# Reading the interface between an antibody Fv and an ArpU family regulator

The target is an ArpU family transcriptional regulator from Paenibacillus.

Target sequence: MENARFKQVKKTLMDAAILKIAFDERSPDDDQRIQEFRSIAESVELAVCQLTSQEQTLINSRYFNNEAMDTTDPEVYRAMGISAASYYKIRLKAFEKLAEHLHLGVDQIDDT

Starting Fv, with VH and VL each numbered sequentially: VH: QVQLQQSGPGLVKPSGTLSLTCAVSGASLSLFYRYSWVRQSPGRGLEWIGGIYVDGTAFYSPSLKSRVTMSVDQPKNQFSLHLTSVTAADTAVYYCARLFRSTAYWGQGTLVTVSS VL: DIQLTQSPSSLSVSVGDRVTITCRASQAIKKRLAWYQQKPGKAPKLLLYAASSRQSGVPSRFSGSGSGTDFTLTISSLQPEDFATYYCQHYGLLSFFGGGTKVEIK

Modelled complex:
């Protein structure tokens, strides 16, 4: 997986969590733009639900469970009881699946 | 309004299993939130029991991990706590909660007494 | 495991007093610390998160500080409604509460 595509998946996951909170904590009559962001969070939920159980544990623990948004990868793999090598392999597989399902990184490629 | 409504028995026999359910109204259970259980012994402090995500991913307090299980029932918009092999030390008020970043919603609390 | 030690365990104070409550973590927790207020018979109420950020609707007389292991909750001028028990909480993948500080009328 390319570094740029990896960063885009990471940003999309973190943004979806923020958008979900912003939508849930606002009045239903607020800005229509926030209503459009609701579909982004729903798409991410659907994509994550198609991952393996271990991949979902990793994504939830690292990207959605971070109440301070500063949880580290070592904190997660120690809590999961797996090696660093296994953790990063699982993360890569999860990110490749998410990138494919969410069509991320495609529009950055020069067609010429 | 998001509201958390607890249900379950308030009396449990020693060596039995404590079982509580939290029904969420005003919002659907979401992958982005962690749904937690916290207890408070009479005259003592708060103790975090664990938290669960809607996909079943759960984290438990190390002191309770061997006896605790949590679960989610998405169709019923509910999550549950099971604590096995209870003793008098498990007598407490039990709270469910949705605790995430700058938000906190709590259930009404359930006093569970472990007594013969 | 992270242990949180609150000091003091109780205070006898008067309306208008400045109140300082400390919370010490057994290892560094960055700013992953919340403060809760609890009145008898009620669920805890979130006051502060990320060590110093006030929850919506929390009066400005409540302030928090600290990073790493040493954290402080300050009430600049105690009001009658502030008599309660206060808890610090470390929140992460695992979570832990302090032992509480009961703030009572003198």
């Amino acid at each position: 997986m390319e570094n740029a595509r990896f960063k885009q998946v990471k940003k999309t996951l973190m943004d979806a969590a923020i958008l979900k909170i912003a939508f849930d904590e606002r009045s239903p009559d607020d800005d229509q733009r926030i209503q459009e962001f609701r579909s982004i969070a729903e798409s991410v939920e659907l994509a994550v639900c198609q991952l393996t159980s271990q991949e979902q544990t990793l994504i939830n623990s690292r990207y959605f469970n971070n109440e301070a948004m500063d949880t580290t990868d070592p904190e997660v793999y120690r809590a999961m009881g797996i090696s660093a090598a296994s953790y990063y392999k699982i993360r890569l597989k999860a990110f490749e699946k998410l990138a494919e399902h969410l069509h991320l990184g495609v529009d950055q490629i020069d067609d010429t | 309004q998001v509201q958390l409504q607890q249900s379950g028995p308030g009396l449990v026999k020693p060596s039995g299993t404590l079982s509580l359910t939290c029904a969420v109204s005003g919002a659907s259970l979401s992958l982005f939130y962690r749904y937690s259980w916290v207890r408070q012994s009479p005259g003592r402090g708060l103790e975090w029991i664990g938290g669960i995500y809607v996909d079943g991913t759960a984290f438990y307090s190390p002191s309770l991990k061997s006896r605790v299980t949590m679960s989610v029932d998405q169709p019923k918009n509910q999550f549950s706590l099971h604590l096995t092999s209870v003793t008098a030390a498990d007598t407490a008020v039990y709270y469910c909660a949705r605790l995430f970043r700058s938000t906190a919603y709590w259930g009404q609390g359930t006093l569970v007494t472990v007594s013969s | 495991d992270i242990q949180l030690t609150q000091s003091p365990s109780s205070l006898s104070v008067s309306v208008g007093d400045r109140v300082t409550i400390t919370c010490r973590a057994s290892q560094a927790i960055k700013k992953r610390l919340a403060w809760y207020q609890q009145k008898p018979g009620k669920a805890p109420k979130l006051l502060l998160y990320a060590a110093s950020s006030r929850q919506s609707g929390v009066p400005s007389r409540f302030s928090g500080s600290g990073s790493g292991t040493d954290f402080t909750l300050t009430i600049s001028s105690l009001q009658p409604e502030d008599f309660a028990t206060y808890y610090c909480q470390h929140y992460g993948l695992l979570s832990f509460f302090g032992g509480g500080t009961k703030v009572e009328i003198k």

All structures and effects on binding described here are computed predictions, and none comes from an experiment.

## The VH loops and VL position 93

The first variant carries VH Ser28Arg, in CDR-H1, and is predicted to bind more tightly than the starting design. The starting Fv cannot be placed reliably on the target, so there are no earlier contacts to compare. The arginine adds length and positive charge but finds no steady partner, which leaves the gain unexplained by direct contact. This variant becomes the current lead.

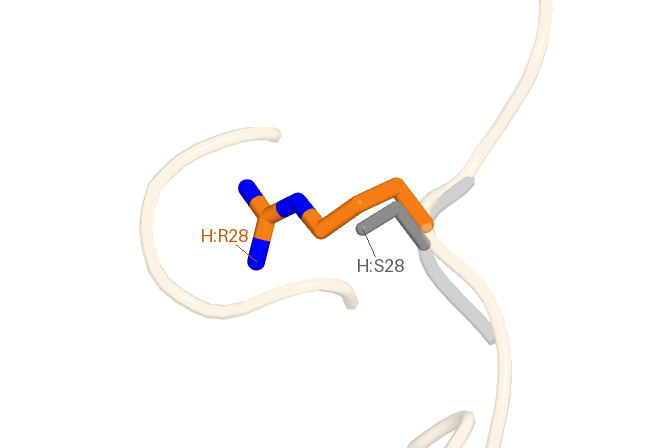
VH Ser28Arg, with the old side chain in gray and the new in orange; target residues, blue in close-ups, are too distant to appear here. Here and below, any dashes link polar atoms that lie close in one sampled model; the text counts only contacts that most of the models share.

Combining VH Arg34Ser with VL Leu93Ile reduces predicted binding. In the current lead, VH Arg34 of CDR-H1 forms a salt bridge with target Glu67, while VL Leu93 of CDR-L3 rests against target Ser61, Thr71 and Val76. The variant has no dependable binding mode. Losing the charge pair is a plausible cause, but this comparison cannot separate the two changes, and neither is kept.

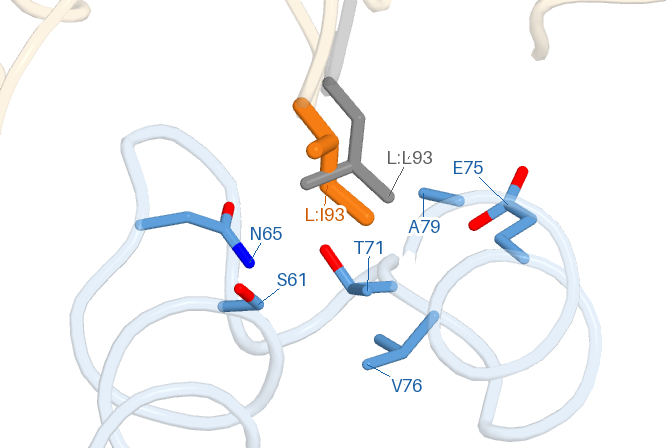
VL Leu93Ile among target residues including Ser61, Thr71 and Val76.

VH Phe59Tyr and VH Ser102Arg, made together, have a positive predicted effect. In CDR-H2, tyrosine keeps the phenylalanine's contact with target Ser61 and, having a hydroxyl, adds a hydrogen bond to it. In CDR-H3, a serine that only grazes target Ile21 gives way to an arginine that forms a salt bridge with target Glu25. Elsewhere, a backbone hydrogen bond between VH Phe32 and target Asn66 disappears. Either new interaction could account for the gain, and both changes enter the current lead.

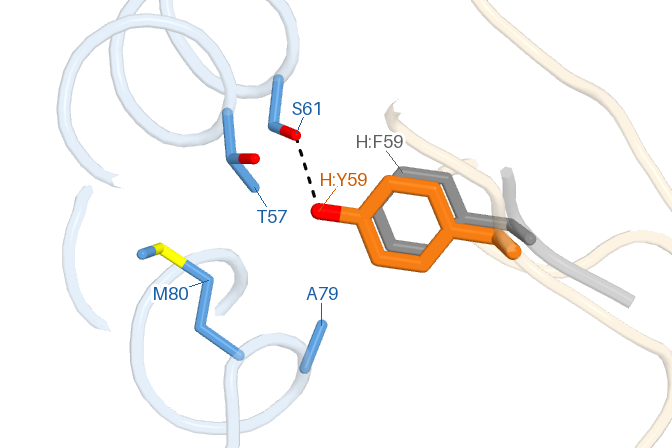
VH Phe59Tyr with target Thr57, Ser61, Ala79 and Met80.

## CDR-H1 and CDR-H3

With VH Phe32Pro, the Fv is predicted to bind more weakly. The CDR-H1 phenylalanine nestles among the target's helices, touching Ala16, Ala17, Lys20, Ala41, Val44, Glu45 and Phe64. Proline reaches only target Lys20, Ile21, Phe64 and Asn65. Its neighbours adjust too: VH Ser30 gains a hydrogen bond to target Lys20, VH Leu31 trades target Val48 for Asn60, and VH Tyr53 and Arg101 lose contact with target Asn60 and Met69, respectively. Proline probably underfills this largely nonpolar pocket, so phenylalanine stays.

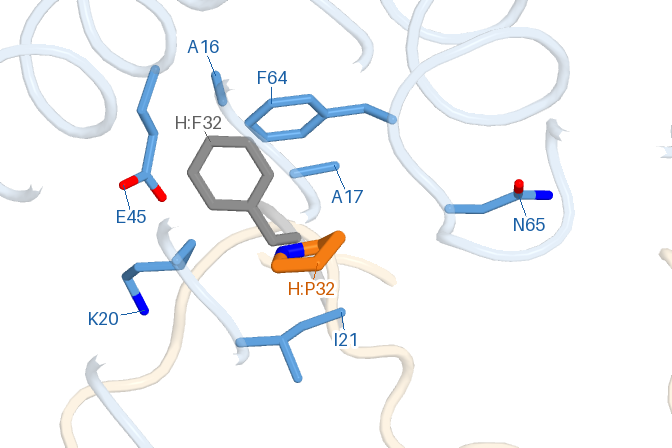
VH Phe32Pro near target residues including Ala16, Lys20, Ile21 and Phe64.

VH Phe100Asp, in CDR-H3, is predicted to be advantageous. The phenylalanine lies against target Ile21, Asn65, Asn66 and Glu67, whereas aspartate only brushes Ile21, Asn66 and Glu67. Meanwhile, the backbone hydrogen bond between VH Phe32 and target Asn66 returns. Removing a bulky ring from this mostly polar patch may let CDR-H1 settle better, a reminder that less contact at one position can benefit the whole interface. The change joins the current lead.

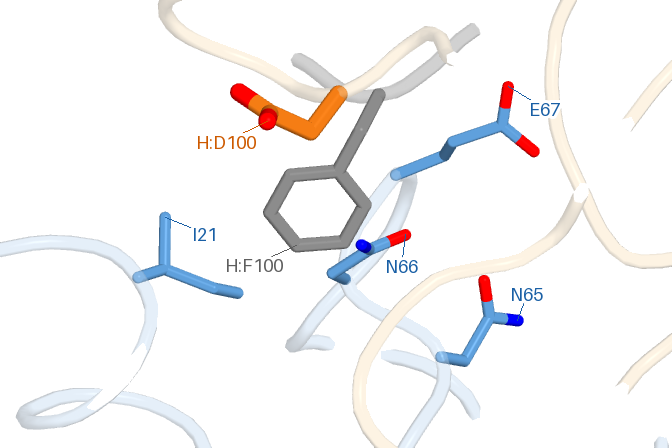
VH Phe100Asp beside target Ile21, Asn65, Asn66 and Glu67.

The VH Leu31Arg variant is predicted to bind much more weakly. Leucine sits against target Glu45, Val48 and Phe64 and makes a backbone hydrogen bond to Glu45. Arginine forms a salt bridge with that glutamate but gives up the hydrophobic partners, and the Fv shifts. VH Phe32 leaves target Ala16 and Ala41 and picks up Ile21, VH Ser30 loses its hydrogen bond to target Glu45, and VH Tyr33 gains contacts with target Glu25 and Asn66. The new charge pair apparently cannot repay the disturbed nonpolar fit, and the change is dropped.

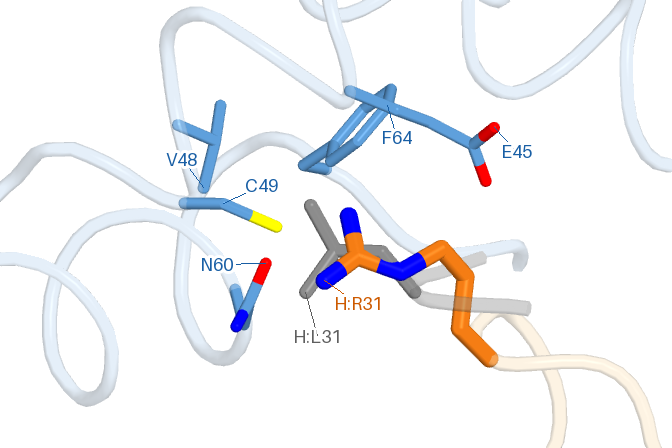
VH Leu31Arg with target Glu45, Val48, Cys49, Asn60 and Phe64.

For VH Arg28Pro, the predicted effect is strongly negative. Arginine merely skims target Glu45, yet with proline the Fv has no well-defined placement. So faint a contact hardly explains the loss. Proline restricts the backbone and may distort CDR-H1, and the missing positive charge could also matter. Arginine is retained.

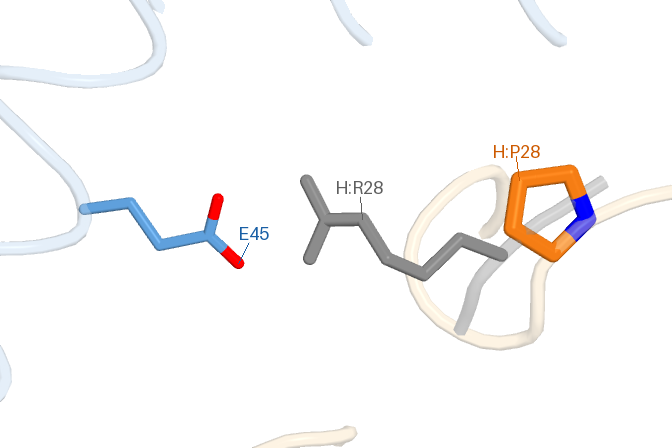
VH Arg28Pro and target Glu45.

## The CDR3 loops of both chains

VL Leu93Ile, now made alone, leaves predicted binding essentially unchanged. In the current lead, leucine touches target Ser61 and Val76; isoleucine keeps Val76 and exchanges Ser61 for Thr71, Glu75 and Ala79. Either aliphatic shape seems to suit this surface, and leucine remains. The result points to VH Arg34Ser as the likelier cause of the earlier paired loss, although the surrounding sequence now differs.

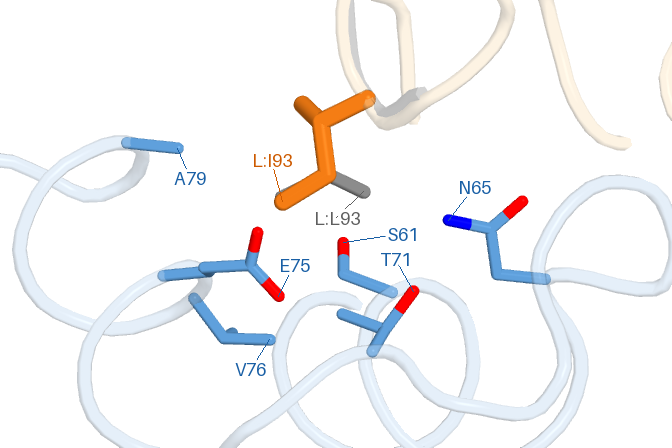
VL Leu93Ile with target Ser61, Asn65, Thr71, Glu75, Val76 and Ala79.

VH Tyr105Arg, in CDR-H3, is predicted to be tolerated, with no clear gain. The tyrosine's hydrogen bond to target Glu25 becomes a salt bridge to the same residue. Charged groups pay a price for shedding water, which may offset the added attraction. The current lead keeps tyrosine.

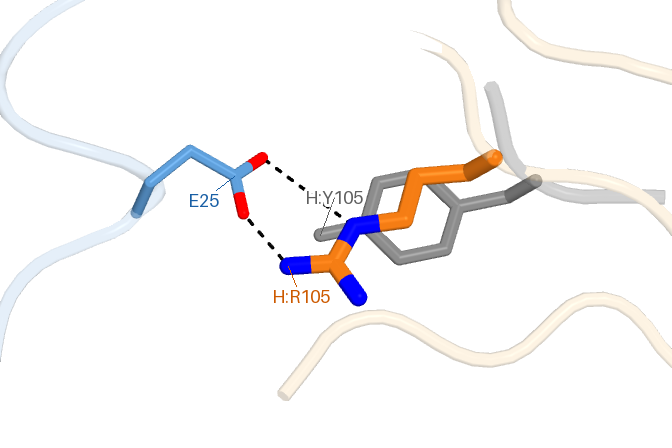
VH Tyr105Arg and target Glu25.

Predicted binding is sharply reduced by VL Leu93His. Where leucine meets target Ser61 and Val76, histidine leaves the complex without a reliable arrangement. Since isoleucine is tolerated, this site seems to favor a branched, nonpolar side chain over a flat, polar ring. The change is discarded.

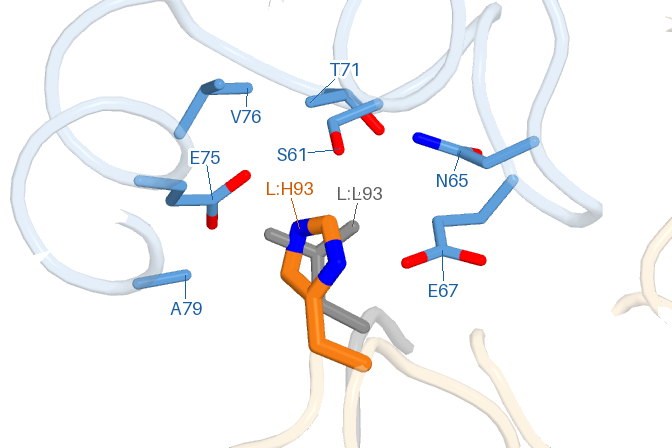
VL Leu93His among target residues including Ser61, Thr71, Glu75 and Val76.

## Around target Glu45 and Glu67

VH Arg34Pro is predicted to be very damaging. It removes the salt bridge to target Glu67, and no convincing complex emerges. Like serine before it, proline cannot supply a positive charge, and it may also strain the end of CDR-H1. Arginine stays.

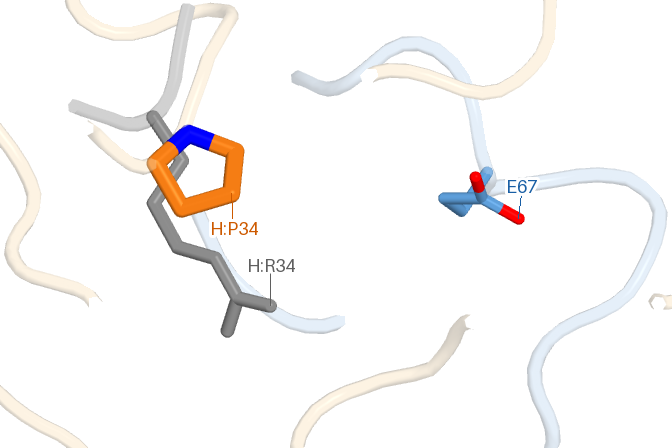
VH Arg34Pro and target Glu67.

With VH Leu31Ser, predicted binding is greatly reduced. Serine is too small and polar to reproduce the leucine's contacts with target Glu45, Val48 and Phe64, and the position of the Fv becomes uncertain. Both a long charged replacement and a short polar one fare poorly, suggesting that hydrophobic bulk is what counts here. The current lead keeps leucine.

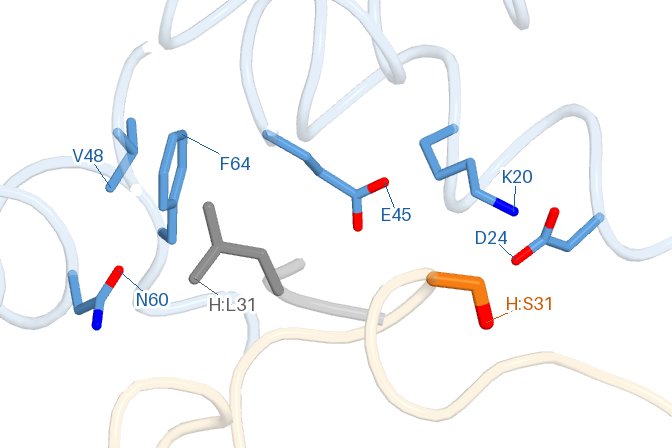
VH Leu31Ser laid onto the earlier design's pose, with target residues including Glu45, Val48 and Phe64.

The VH Arg101Val variant is predicted to bind more weakly. This CDR-H3 arginine lies along a target loop, touching Glu67 and Met69 and donating a hydrogen bond to the backbone of Asn66. Valine retains only the contact with target Glu67. Its short side chain, with no hydrogen-bond donor, probably explains the loss, and it is not adopted.

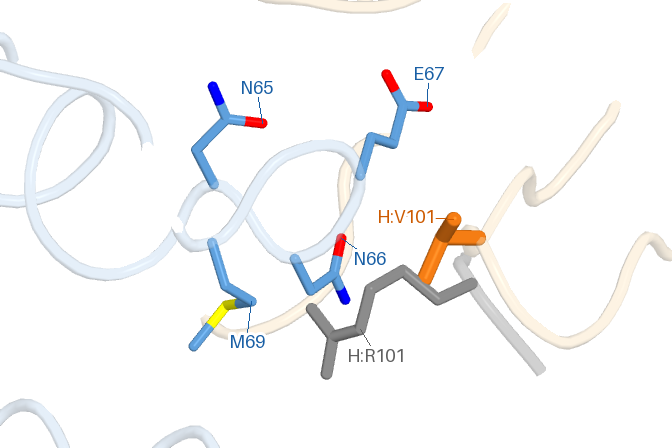
VH Arg101Val with target Asn65, Asn66, Glu67 and Met69.

VH Ser30Tyr has a strongly negative predicted effect. Serine forms a hydrogen bond with target Glu45, while the tyrosine variant cannot be positioned with any assurance. Both side chains carry a hydroxyl, but tyrosine holds it much farther out, on a ring that may crowd CDR-H1 against the target. Serine remains.

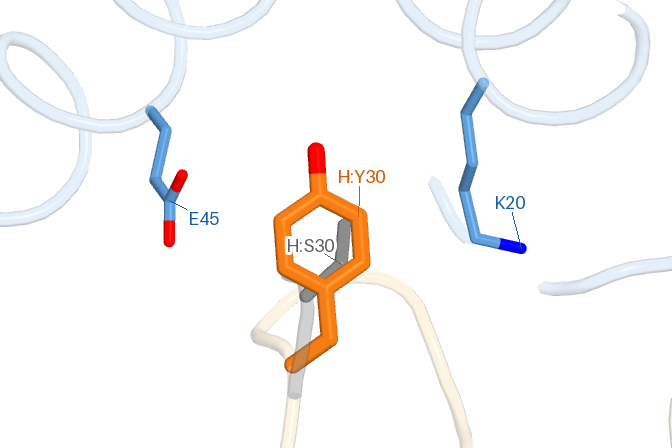
VH Ser30Tyr near target Lys20 and Glu45.

VH Phe32Tyr is predicted to be highly damaging. Phenylalanine occupies the pocket that includes target Ala16, Ala17, Ala41, Val44 and Phe64, and makes its backbone hydrogen bond to target Asn66. With just a hydroxyl added, no trustworthy binding mode is found. The pocket probably offers that group neither room nor a partner. Taken with the proline variant, this suggests a close match to phenylalanine, which is kept.

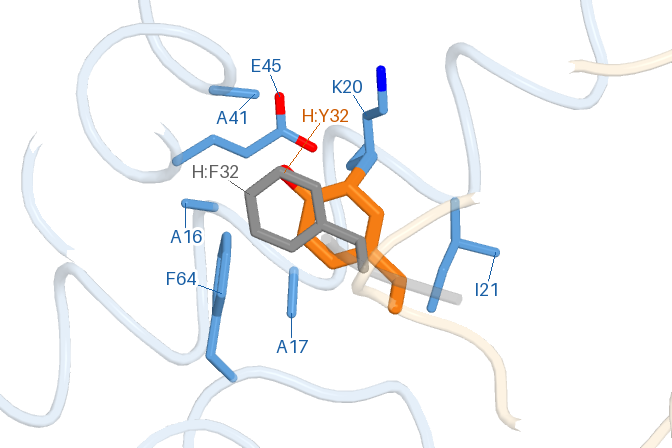
VH Phe32Tyr among target residues including Ala16, Ala17, Ala41 and Phe64.

Predicted binding is about the same with VH Arg34Lys. Lysine preserves the arginine's salt bridge to target Glu67. Set beside the serine and proline variants, this suggests that the position needs a positive charge on a long side chain, whichever residue provides it. With no clear gain, the current lead retains arginine.

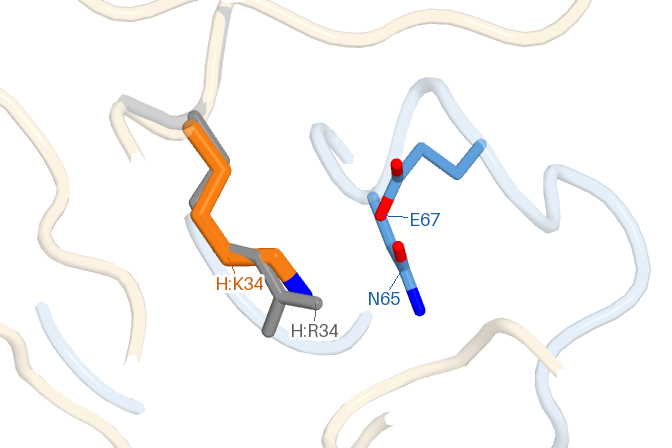
VH Arg34Lys with target Asn65 and Glu67.

## CDR-H2 and CDR-L3

VH Asp55Ser, in CDR-H2, improves predicted binding. Both residues touch target Gln56 and form a hydrogen bond with target Asn60, so the local contacts do not explain the gain. Elsewhere, VH Arg101 gains a backbone-to-backbone hydrogen bond with target Asn66, while VH Ser30 loses its bond to target Glu45. One possibility is that a neutral side chain does the same job at a lower cost in shedding water. This variant becomes the current lead.

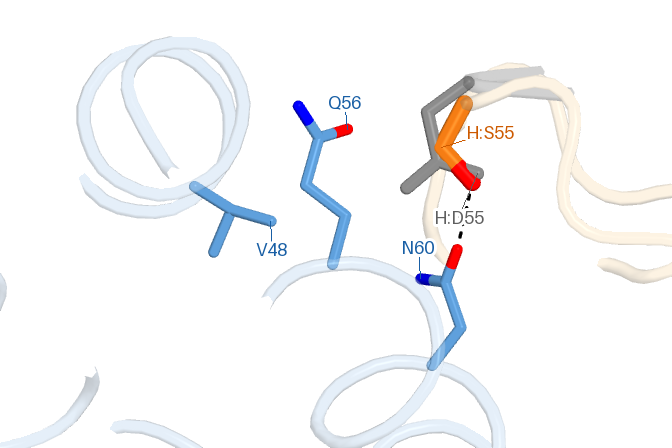
VH Asp55Ser with target Val48, Gln56 and Asn60.

VL Tyr91Ser, in CDR-L3, is predicted to be tolerated, leaving binding about level. Tyrosine contacts target Glu67 and Ala68, and serine keeps only Glu67. The ring therefore seems to contribute little, but removing it brings no clear benefit and the change is not carried forward.

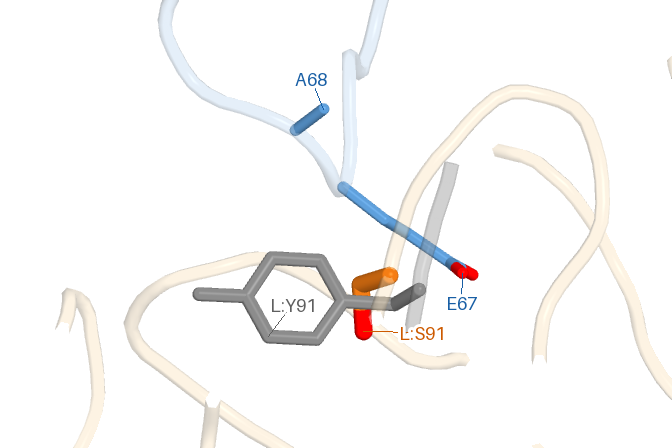
VL Tyr91Ser beside target Glu67 and Ala68.

## The interface as a whole

The best design overall carries VH Ser28Arg, Asp55Ser, Phe59Tyr, Phe100Asp and Ser102Arg, with VL unaltered. It is predicted to bind far more tightly than the starting Fv, and its interface is modelled with confidence.

Final Fv: VH: QVQLQQSGPGLVKPSGTLSLTCAVSGARLSLFYRYSWVRQSPGRGLEWIGGIYVSGTAYYSPSLKSRVTMSVDQPKNQFSLHLTSVTAADTAVYYCARLDRRTAYWGQGTLVTVSS VL: DIQLTQSPSSLSVSVGDRVTITCRASQAIKKRLAWYQQKPGKAPKLLLYAASSRQSGVPSRFSGSGSGTDFTLTISSLQPEDFATYYCQHYGLLSFFGGGTKVEIK

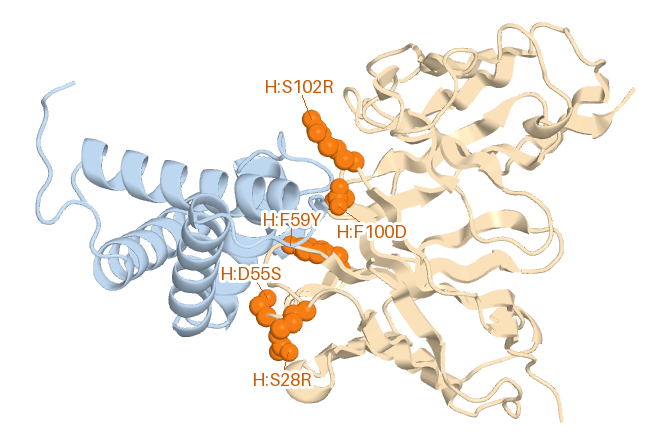
The final complex, with the target in pale blue, the Fv in pale orange and side chains that differ from the start as orange spheres.

The predictions favor a hydrophobic anchor in CDR-H1: VH Phe32 in the pocket among the target's helices, and VH Leu31 against target Val48 and Phe64. Beside them, VH Tyr33 touches target Ile21 and hydrogen bonds to target Asp24. Along the target loop from Asn66 to Met69, they favor arginine or lysine at VH 34 to pair with target Glu67, a long arginine at VH 101, and aspartate over phenylalanine at VH 100.

In CDR-H2, the favored design uses neutral hydrogen-bonding residues, with VH Ser55, Thr57 and Tyr59 meeting target Asn60, Thr57 and Ser61. VH Tyr59 and Arg102 are supported only as a pair, and the latter's salt bridge is not among the final contacts. VL 93 suits leucine or isoleucine against target Val76. VL Arg32 forms salt bridges with target Asp70 and Glu75, though, like VH Tyr33 and Thr57, it is never varied. VH 105 and VL 91 show some latitude, and arginine is favored at VH 28 despite having no steady partner.

The predictions argue against proline at VH 28, 32 or 34, tyrosine at VH 30 or 32, valine at VH 101, and polar replacements for VH Leu31 or VL Leu93. At VH 31, that holds even when the replacement brings a new salt bridge.